Side-chain swaps in a nanobody against a pyrin domain-containing protein

The target is a pyrin domain-containing protein from Pomacentridae.

Target sequence: MTTPKEILLRTLEELGKEEFDKFKWYLNQEGVLEDFKSIPKSRLEDANRVNTVDQMVQINGTTNAIKVTEKVLMKMNKIELVRKISRTIKECTGK

Starting nanobody, numbered sequentially rather than by an antibody scheme: QVQLQESGGGLVQAGGSLRLSCAASGSISRISVMGWYRQAPGKEREFVAGIKRDGSTSYADSVKGRFTISRDNDTVYLQMNSLKPEDTAVYYCAAFEYDERLGRILNEYWGQGTQVTVSS

Here is the predicted structure of the unmutated complex.
Amino acid sequence: MTTPKEILLRTLEELGKEEFDKFKWYLNQEGVLEDFKSIPKSRLEDANRVNTVDQMVQINGTTNAIKVTEKVLMKMNKIELVRKISRTIKECTGK
Amino acid sequence: QVQLQESGGGLVQAGGSLRLSCAASGSISRISVMGWYRQAPGKEREFVAGIKRDGSTSYADSVKGRFTISRDNDTVYLQMNSLKPEDTAVYYCAAFEYDERLGRILNEYWGQGTQVTVSS
Repeated sequence: MTTPKEILLRTLEELGKEEFDKFKWYLNQEGVLEDFKSIPKSRLEDANRVNTVDQMVQINGTTNAIKVTEKVLMKMNKIELVRKISRTIKECTGK
Repeated sequence: QVQLQESGGGLVQAGGSLRLSCAASGSISRISVMGWYRQAPGKEREFVAGIKRDGSTSYADSVKGRFTISRDNDTVYLQMNSLKPEDTAVYYCAAFEYDERLGRILNEYWGQGTQVTVSS
């Protein structure tokens, strides 16, 4: 069974370096992701994809880390990645 | 309850152009993302292009610069220029219900597909 952290990691691995840096930039923005806590820059600036997943889960919890990821990816126009996450979550919740 | 009708496929020589259309009907008020996917024989279906209600777009690397997605109300178009034999596939229109509050795609709808064949 694929864990939520593994789903998030596989998703971030689809991003190139510039895209991943932009993803982290969004995680640090105050007020852009309403309802979620921003992640301080000091926790992100040298974080690789694994570290970033861990930070998202630590700061916002597992359920919110997934929602944050989907929202940021949609802001970045990564439509197919959002679809893949949405499908994977649906499959894991009782399908 | 969303129906998608593709049209515009056909046979074209390499270097040529085609324009695909997809008309959406039914309970479409919740559709905020539409796009195109394609499937060549023996391969998995792959993303080609997508467009959000606000007009922002996304493209697969293999078609960037050659294909243009656009939207006019409930109809989505794919202008395909500089076609190559590797673009040969069945092209499927897709529509997604994306919930901005939840940040999630809730439902997917698919058309039956239109064949595009690019001869060398």

All structures and binding outcomes here are computed predictions, not measurements.

1. Does S56A make binding tighter, looser or the same, with the starting nanobody as the baseline? Prediction: About the same. S56, in the binder's CDR2, hydrogen-bonds to target N77, while alanine has no hydroxyl and only grazes that residue. The bond therefore seems dispensable. The baseline is unchanged.

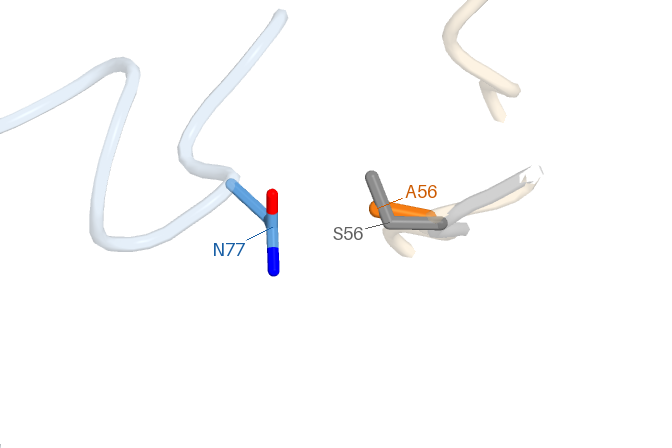
S56A beside target N77, with the old side chain in gray, the new one in orange and the target in blue. The close-ups each come from a single predicted structure, whose polar contacts are dashed; the text follows the consensus of the predictions, so the two can differ.

2. Is the S56L variant a stronger binder than the baseline? Prediction: No, weaker. Leucine replaces the hydrogen bond to target N77 with packing against it. Since alanine gives up the same bond at no clear cost, the likely problem is a bulky, nonpolar group next to a polar amide. The swap is dropped.

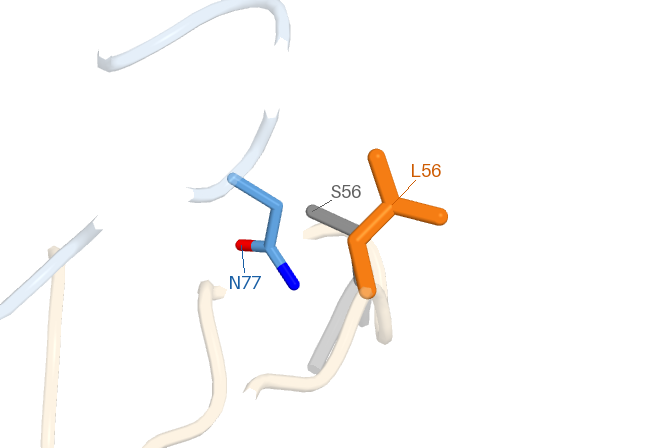
S56L beside target N77.

3. Is binding diminished in the variant with K52Q and I105Y? Prediction: Yes, diminished. In CDR2, glutamine keeps lysine's hydrogen bonds to target N77 and the M74 backbone, and adds packing against target I79. In CDR3, tyrosine still lies against target V82 and R83, but its backbone bond to target S86 gives way to packing. Binder S56 also loses its bond to N77. Neither swap can be blamed alone, and the baseline stays.

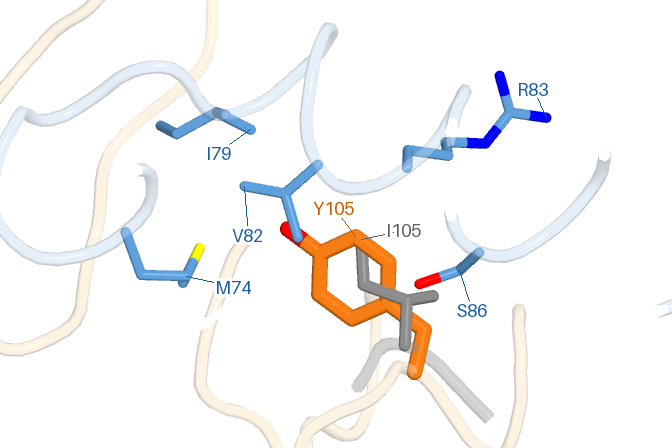
I105Y among target M74, I79, V82, R83 and S86.

4. Do K52H and F96E make the binder stick better? Prediction: No, they make binding far worse. In the baseline, binder K52 bonds to target M74 and N77, and F96 in CDR3 rests against target I79 and R83. The variant cannot be placed reliably on the target, so its contacts are unknown. Histidine may lack lysine's reach, or a carboxylate may be costly beside nonpolar I79. Both swaps are discarded.

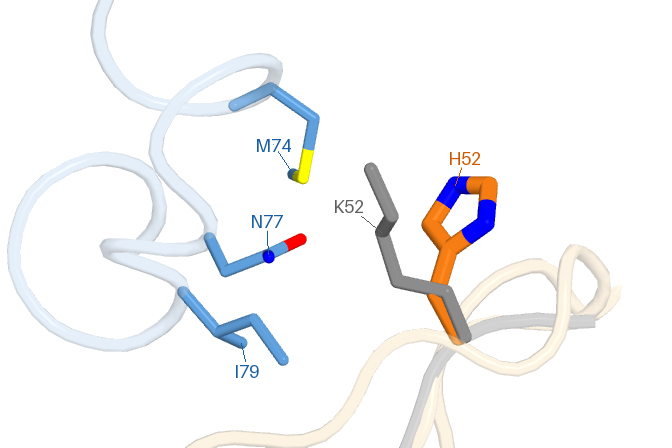
K52H, laid onto the baseline's pose, near target M74, N77 and I79.

5. Would ordering I51V with G103S give a better binder? Prediction: No, an equivalent binder. Position 51 in CDR2 hardly reaches target I79 with either side chain. In CDR3, G103 only brushes target E70 and K71, whereas serine packs against K71. The added contact brings no evident gain in this pair, and the baseline stands.

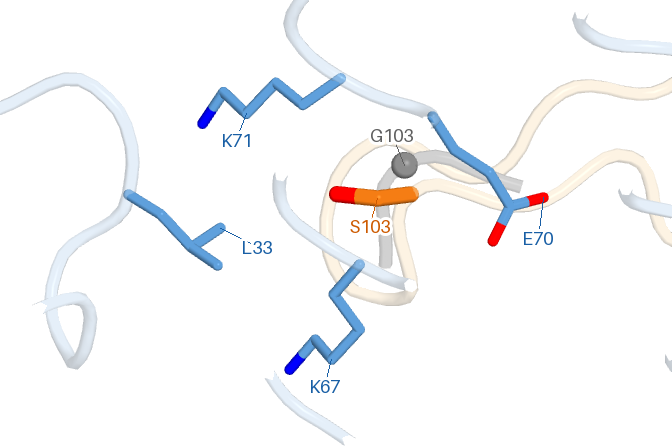
G103S near target L33, K67, E70 and K71.

6. Do G50K and F96Y make this a better or a worse binder? Prediction: A far worse binder. Before the swaps, G50 in CDR2 just meets target I79, while binder F96 packs against target I79 and R83. No dependable bound arrangement emerges for the variant. Lysine may not fit where glycine sits, or tyrosine's hydroxyl may be poorly accommodated, but the pair does not separate these possibilities. Neither is kept.

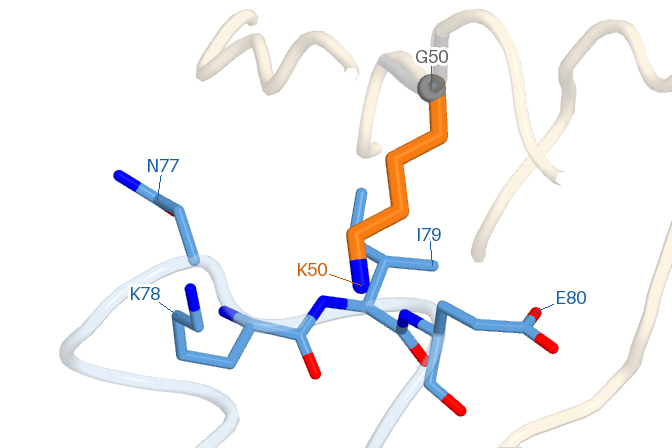
G50K, laid onto the baseline's pose, near target N77, K78, I79 and E80.

7. What is the verdict on R104D: tighter, looser or the same binding? Prediction: About the same. R104 in CDR3 forms a salt bridge with target E70, and aspartate instead puts a like charge beside it. Binder Y37 loses its hydrogen bond to target R83 and binder F96 leaves target I79, while binder V33 gains target M74. Tolerance of a charge reversal suggests that the bridge contributes little. The baseline keeps R104.

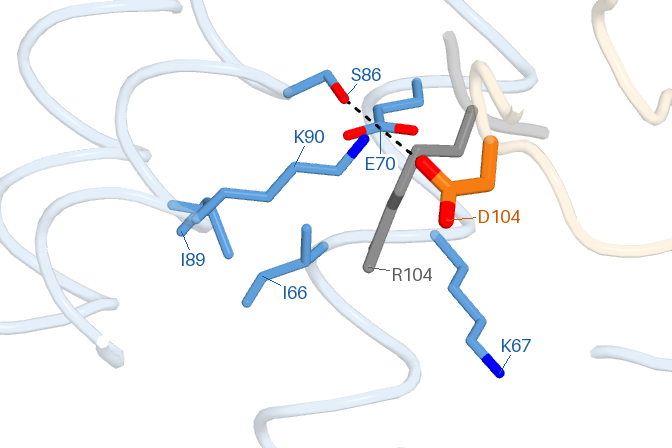
R104D with nearby target residues, including K67, E70 and S86.

8. Is the variant with S58D and G103A a stronger binder than the baseline? Prediction: Yes, stronger. S58 in CDR2 bonds to the backbone of target N77 and touches I79. Aspartate packs along target N77, K78 and I79 and bonds to the backbone of I79 and E80, whose NH groups are natural partners for a carboxylate. Binder A103 packs against target K67 and K71, where glycine offers little. Together these gains apparently outweigh the loss of binder Y37's bond to target R83, binder S56's bond to N77 and binder F96's contact with I79. Both swaps enter the baseline.

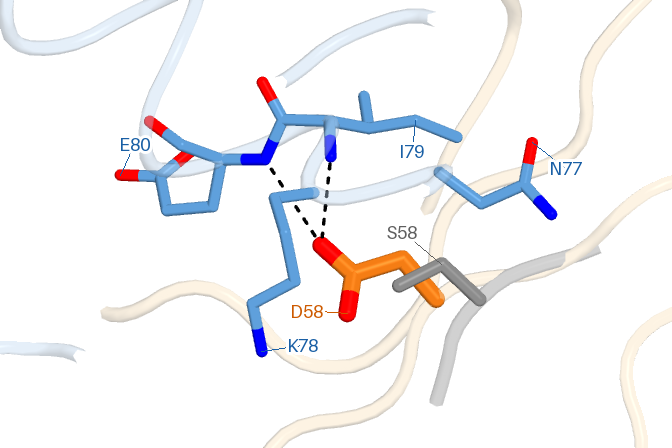
S58D beside target N77, K78, I79 and E80.

9. Is binding diminished by Y98W together with I105R? Prediction: Yes, diminished. In CDR3, tryptophan keeps tyrosine's contacts with target M74 and V82 and adds E70. Arginine touches only target S86, giving up isoleucine's backbone bond there and its packing against target V82 and R83. A positive charge plausibly suits that valine and arginine poorly, though the tryptophan may share the blame. The pair is dropped.

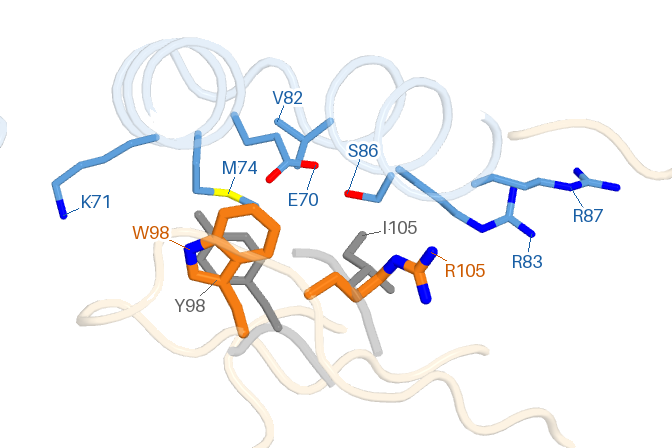
Y98W and I105R with target residues including E70, M74, V82, R83 and S86.

10. Do S56G and I105Y help the binder stick to the target? Prediction: Yes, they improve binding. Glycine largely gives up serine's packing against target N77. Tyrosine retains isoleucine's contacts with target V82 and R83, extends packing to M74 and S86, and bonds to the target I79 backbone, though the backbone bond to S86 goes. Binder Y37 regains its bond to R83, while binder V33, Y98 and A103 shed some packing. Unlike in variant 3, the tyrosine reaches M74 and I79, so its value may depend on the surrounding swaps. Both changes are carried forward.

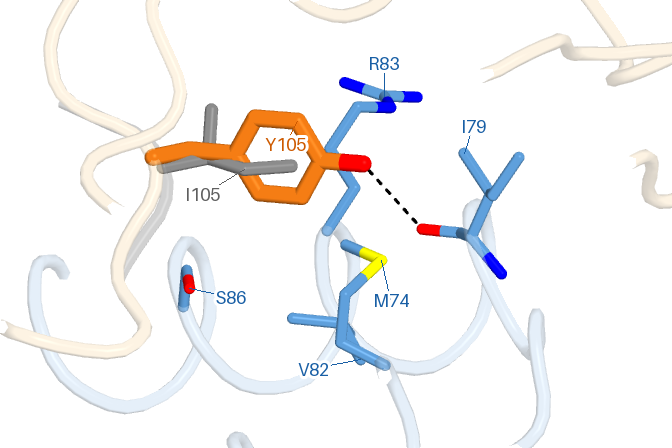
I105Y with target M74, I79, V82, R83 and S86.

11. Would Y98L give a better binder than the current baseline? Prediction: Yes, a better binder. Binder Y98 packs against target M74, which leucine scarcely reaches. The gains appear elsewhere in CDR3: A103 now meets M74, and R104 recovers its packing and salt bridge with target E70. The smaller side chain may let the loop settle more closely, although variant 7 argues against crediting the bridge alone. Y98L joins the baseline.

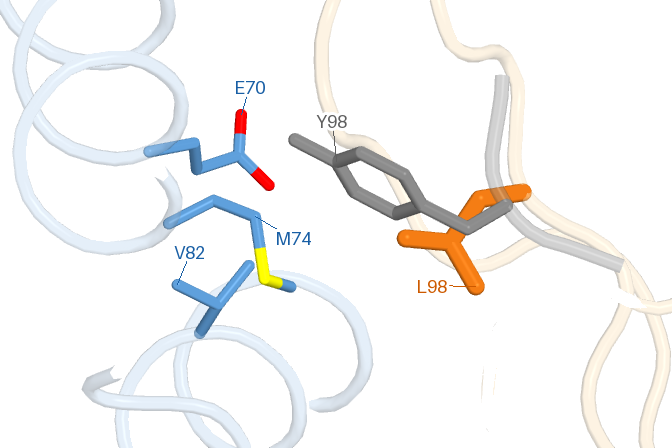
Y98L near target E70, M74 and V82.

12. Does E100Y turn this into a better or a worse binder? Prediction: Neither; it stays comparable. E100 in CDR3 bonds through its backbone to target K71. Tyrosine makes no consistent contact with the target, while binder A103 picks up target E70. Position 100 seems peripheral, and the baseline keeps its glutamate.

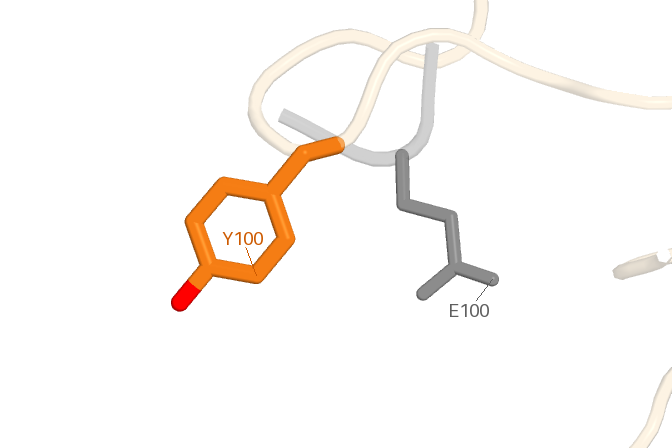
E100Y, with no target residue close enough to be drawn.

13. With L98E and A103S, is binding tighter, looser or the same? Prediction: Looser. Like leucine, glutamate only skims target M74. Serine keeps alanine's contact with target K71 but trades M74 for E70. Binder Y105 stops packing against target S86, while binder V33 gains target I79. Serine at 103 is tolerated in variant 5, so a charge near nonpolar M74 is a reasonable suspect, but losing alanine's packing could also matter. Neither swap is adopted.

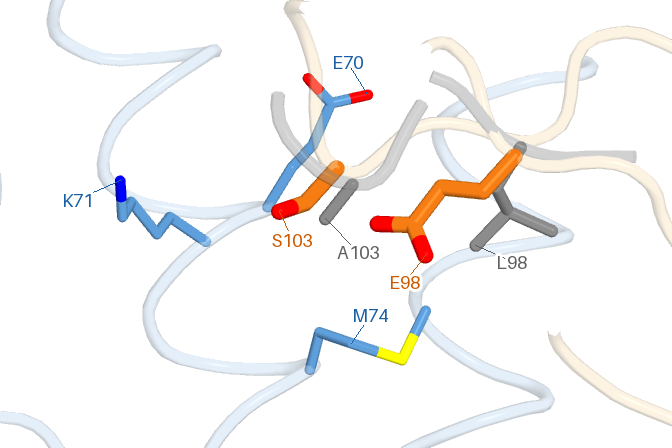
L98E and A103S near target E70, K71 and M74.

14. Is the D58V variant a stronger binder than the baseline? Prediction: No, far weaker. Valine still touches target I79, but loses aspartate's packing against target N77 and K78 and its bonds to the backbone of I79 and E80. Binder V33 also gains contact with I79, without making up the difference. This single swap suggests that hydrogen bonding from position 58, which a nonpolar side chain cannot supply, anchors the interface. D58 stays.

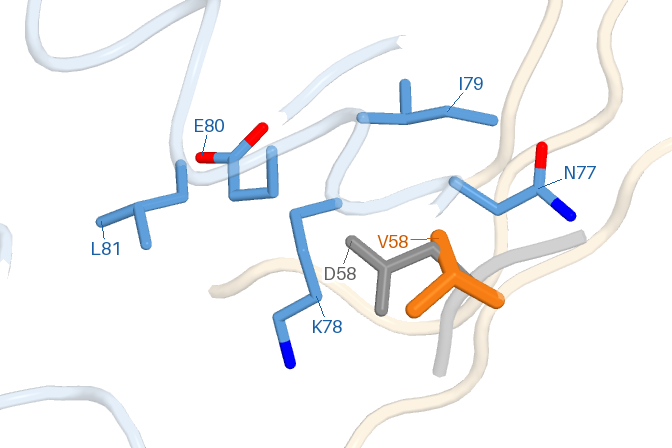
D58V beside target N77, K78, I79, E80 and L81.

15. Is binding diminished in the R101Y variant? Prediction: No, it is about the same. R101 in CDR3 forms a salt bridge with target E34, and tyrosine substitutes a hydrogen bond to target D35. Both bond through their backbone to target K71, which may matter more than either side-chain contact. The baseline is unchanged.

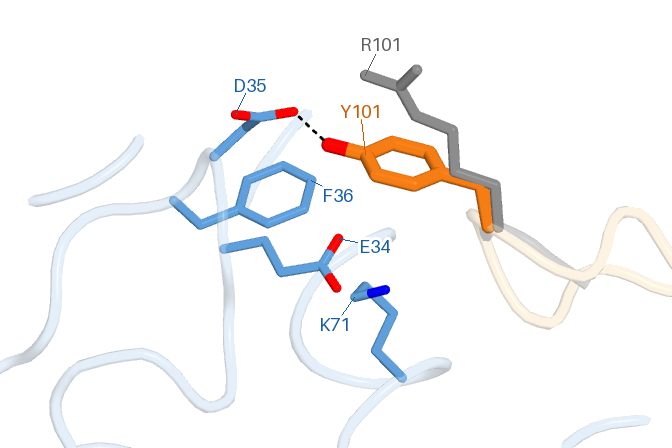
R101Y near target E34, D35, F36 and K71.

16. Does Y105F make the binder stick better? Prediction: No, binding stays roughly where it is. Removing the hydroxyl removes the bond to the target I79 backbone. Both rings pack against target M74, V82, R83 and S86, and in this background both residues bond through their backbone to S86. The ring's packing thus appears to count for more than the hydroxyl. Y105 is retained.

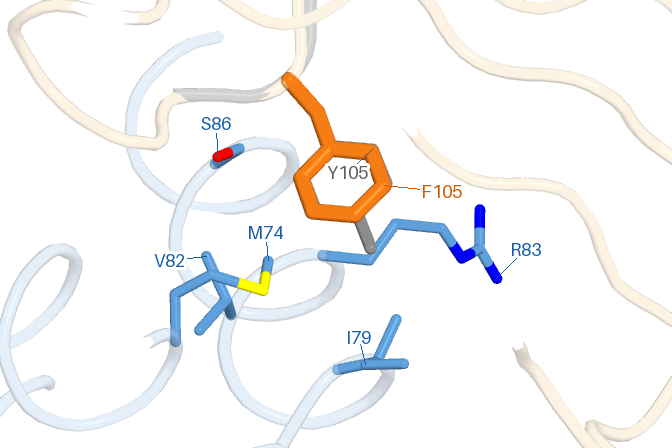
Y105F among target M74, I79, V82, R83 and S86.

17. Would ordering R101E give a better binder? Prediction: No, an equivalent binder. The salt bridge with target E34 becomes a pairing of like charges, yet the backbone bond to target K71 survives and binder A103 gains target E70. As with tyrosine here, side-chain identity seems unimportant, perhaps because water screens the charges. R101 stays.

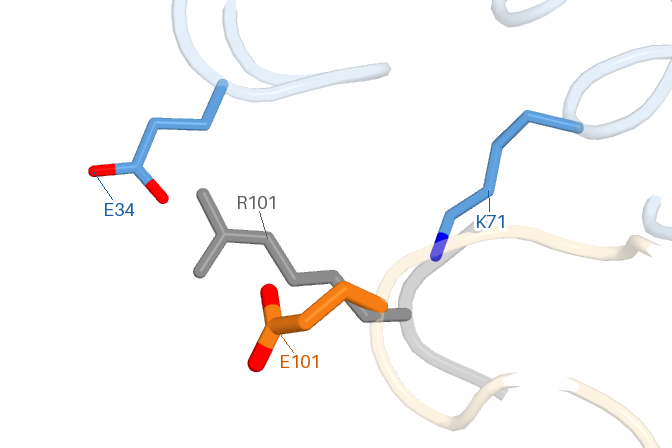
R101E near target E34 and K71.

18. Do K52F and Y105T make this a better or a worse binder? Prediction: A far worse binder. Phenylalanine packs against target N77 and I79 but loses lysine's hydrogen bonds and its contact with target M74. Threonine only grazes target R83 and S86, leaving most of tyrosine's patch uncovered. New packing by binder V33 and L98, and a salt bridge from binder D58 to target K78, do not compensate. Either swap could account for much of the decline, and neither is kept.

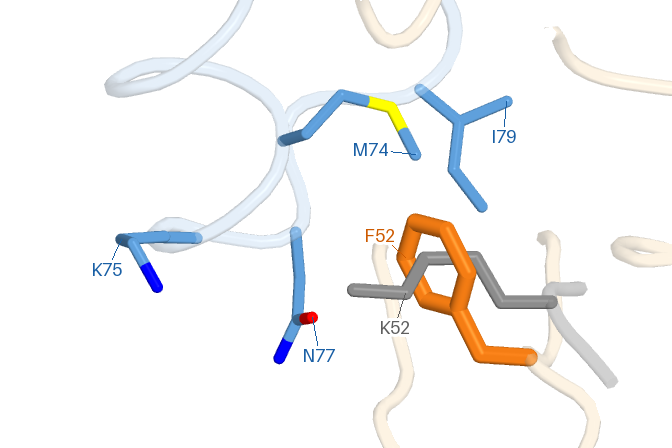
K52F near target M74, K75, N77 and I79.

The best design overall is variant 11, which carries S56G, S58D, Y98L, G103A and I105Y. It is predicted to bind far better than the starting nanobody, and its interface is modelled with confidence.

Final sequence: QVQLQESGGGLVQAGGSLRLSCAASGSISRISVMGWYRQAPGKEREFVAGIKRDGGTDYADSVKGRFTISRDNDTVYLQMNSLKPEDTAVYYCAAFELDERLARYLNEYWGQGTQVTVSS

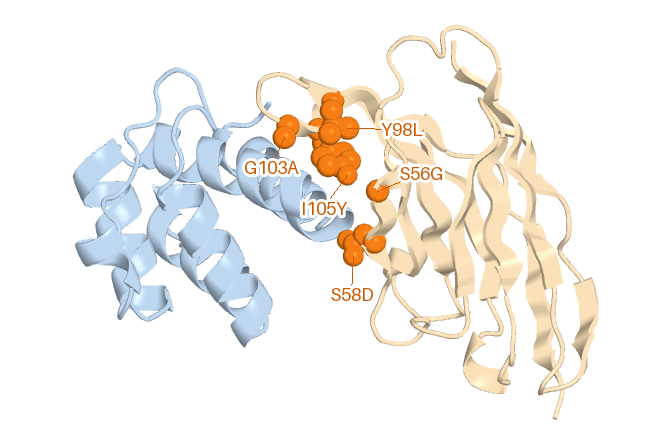
The whole final complex, with the target in pale blue, the binder in pale orange and the side chains that differ from the start as orange spheres.

The predictions favor a binder that hydrogen-bonds to the target's stretch from M74 to E80 and covers the neighboring helical patch of M74, V82, R83 and S86. Binder position 58 has the clearest preference, for aspartate facing the target backbone. Position 105 favors an aromatic ring in the final background, with tyrosine and phenylalanine about equal. Binder K52 and F96 are worth preserving, although their replacements appear only in paired swaps. Framework Y37 and F47 and CDR3 E108 hold target E80 or R83 but remain untested.

Around that core, the predictions favor a small residue at binder position 56, leucine at 98 and, less certainly, alanine at 103. Positions 100, 101 and 104 tolerate the swaps tried, including charge reversal at the last two. The clearest things to avoid are valine at 58 and nonpolar bulk at 56. Paired swaps also caution against lysine at 50, glutamate at 96 or 98, and arginine or threonine at 105.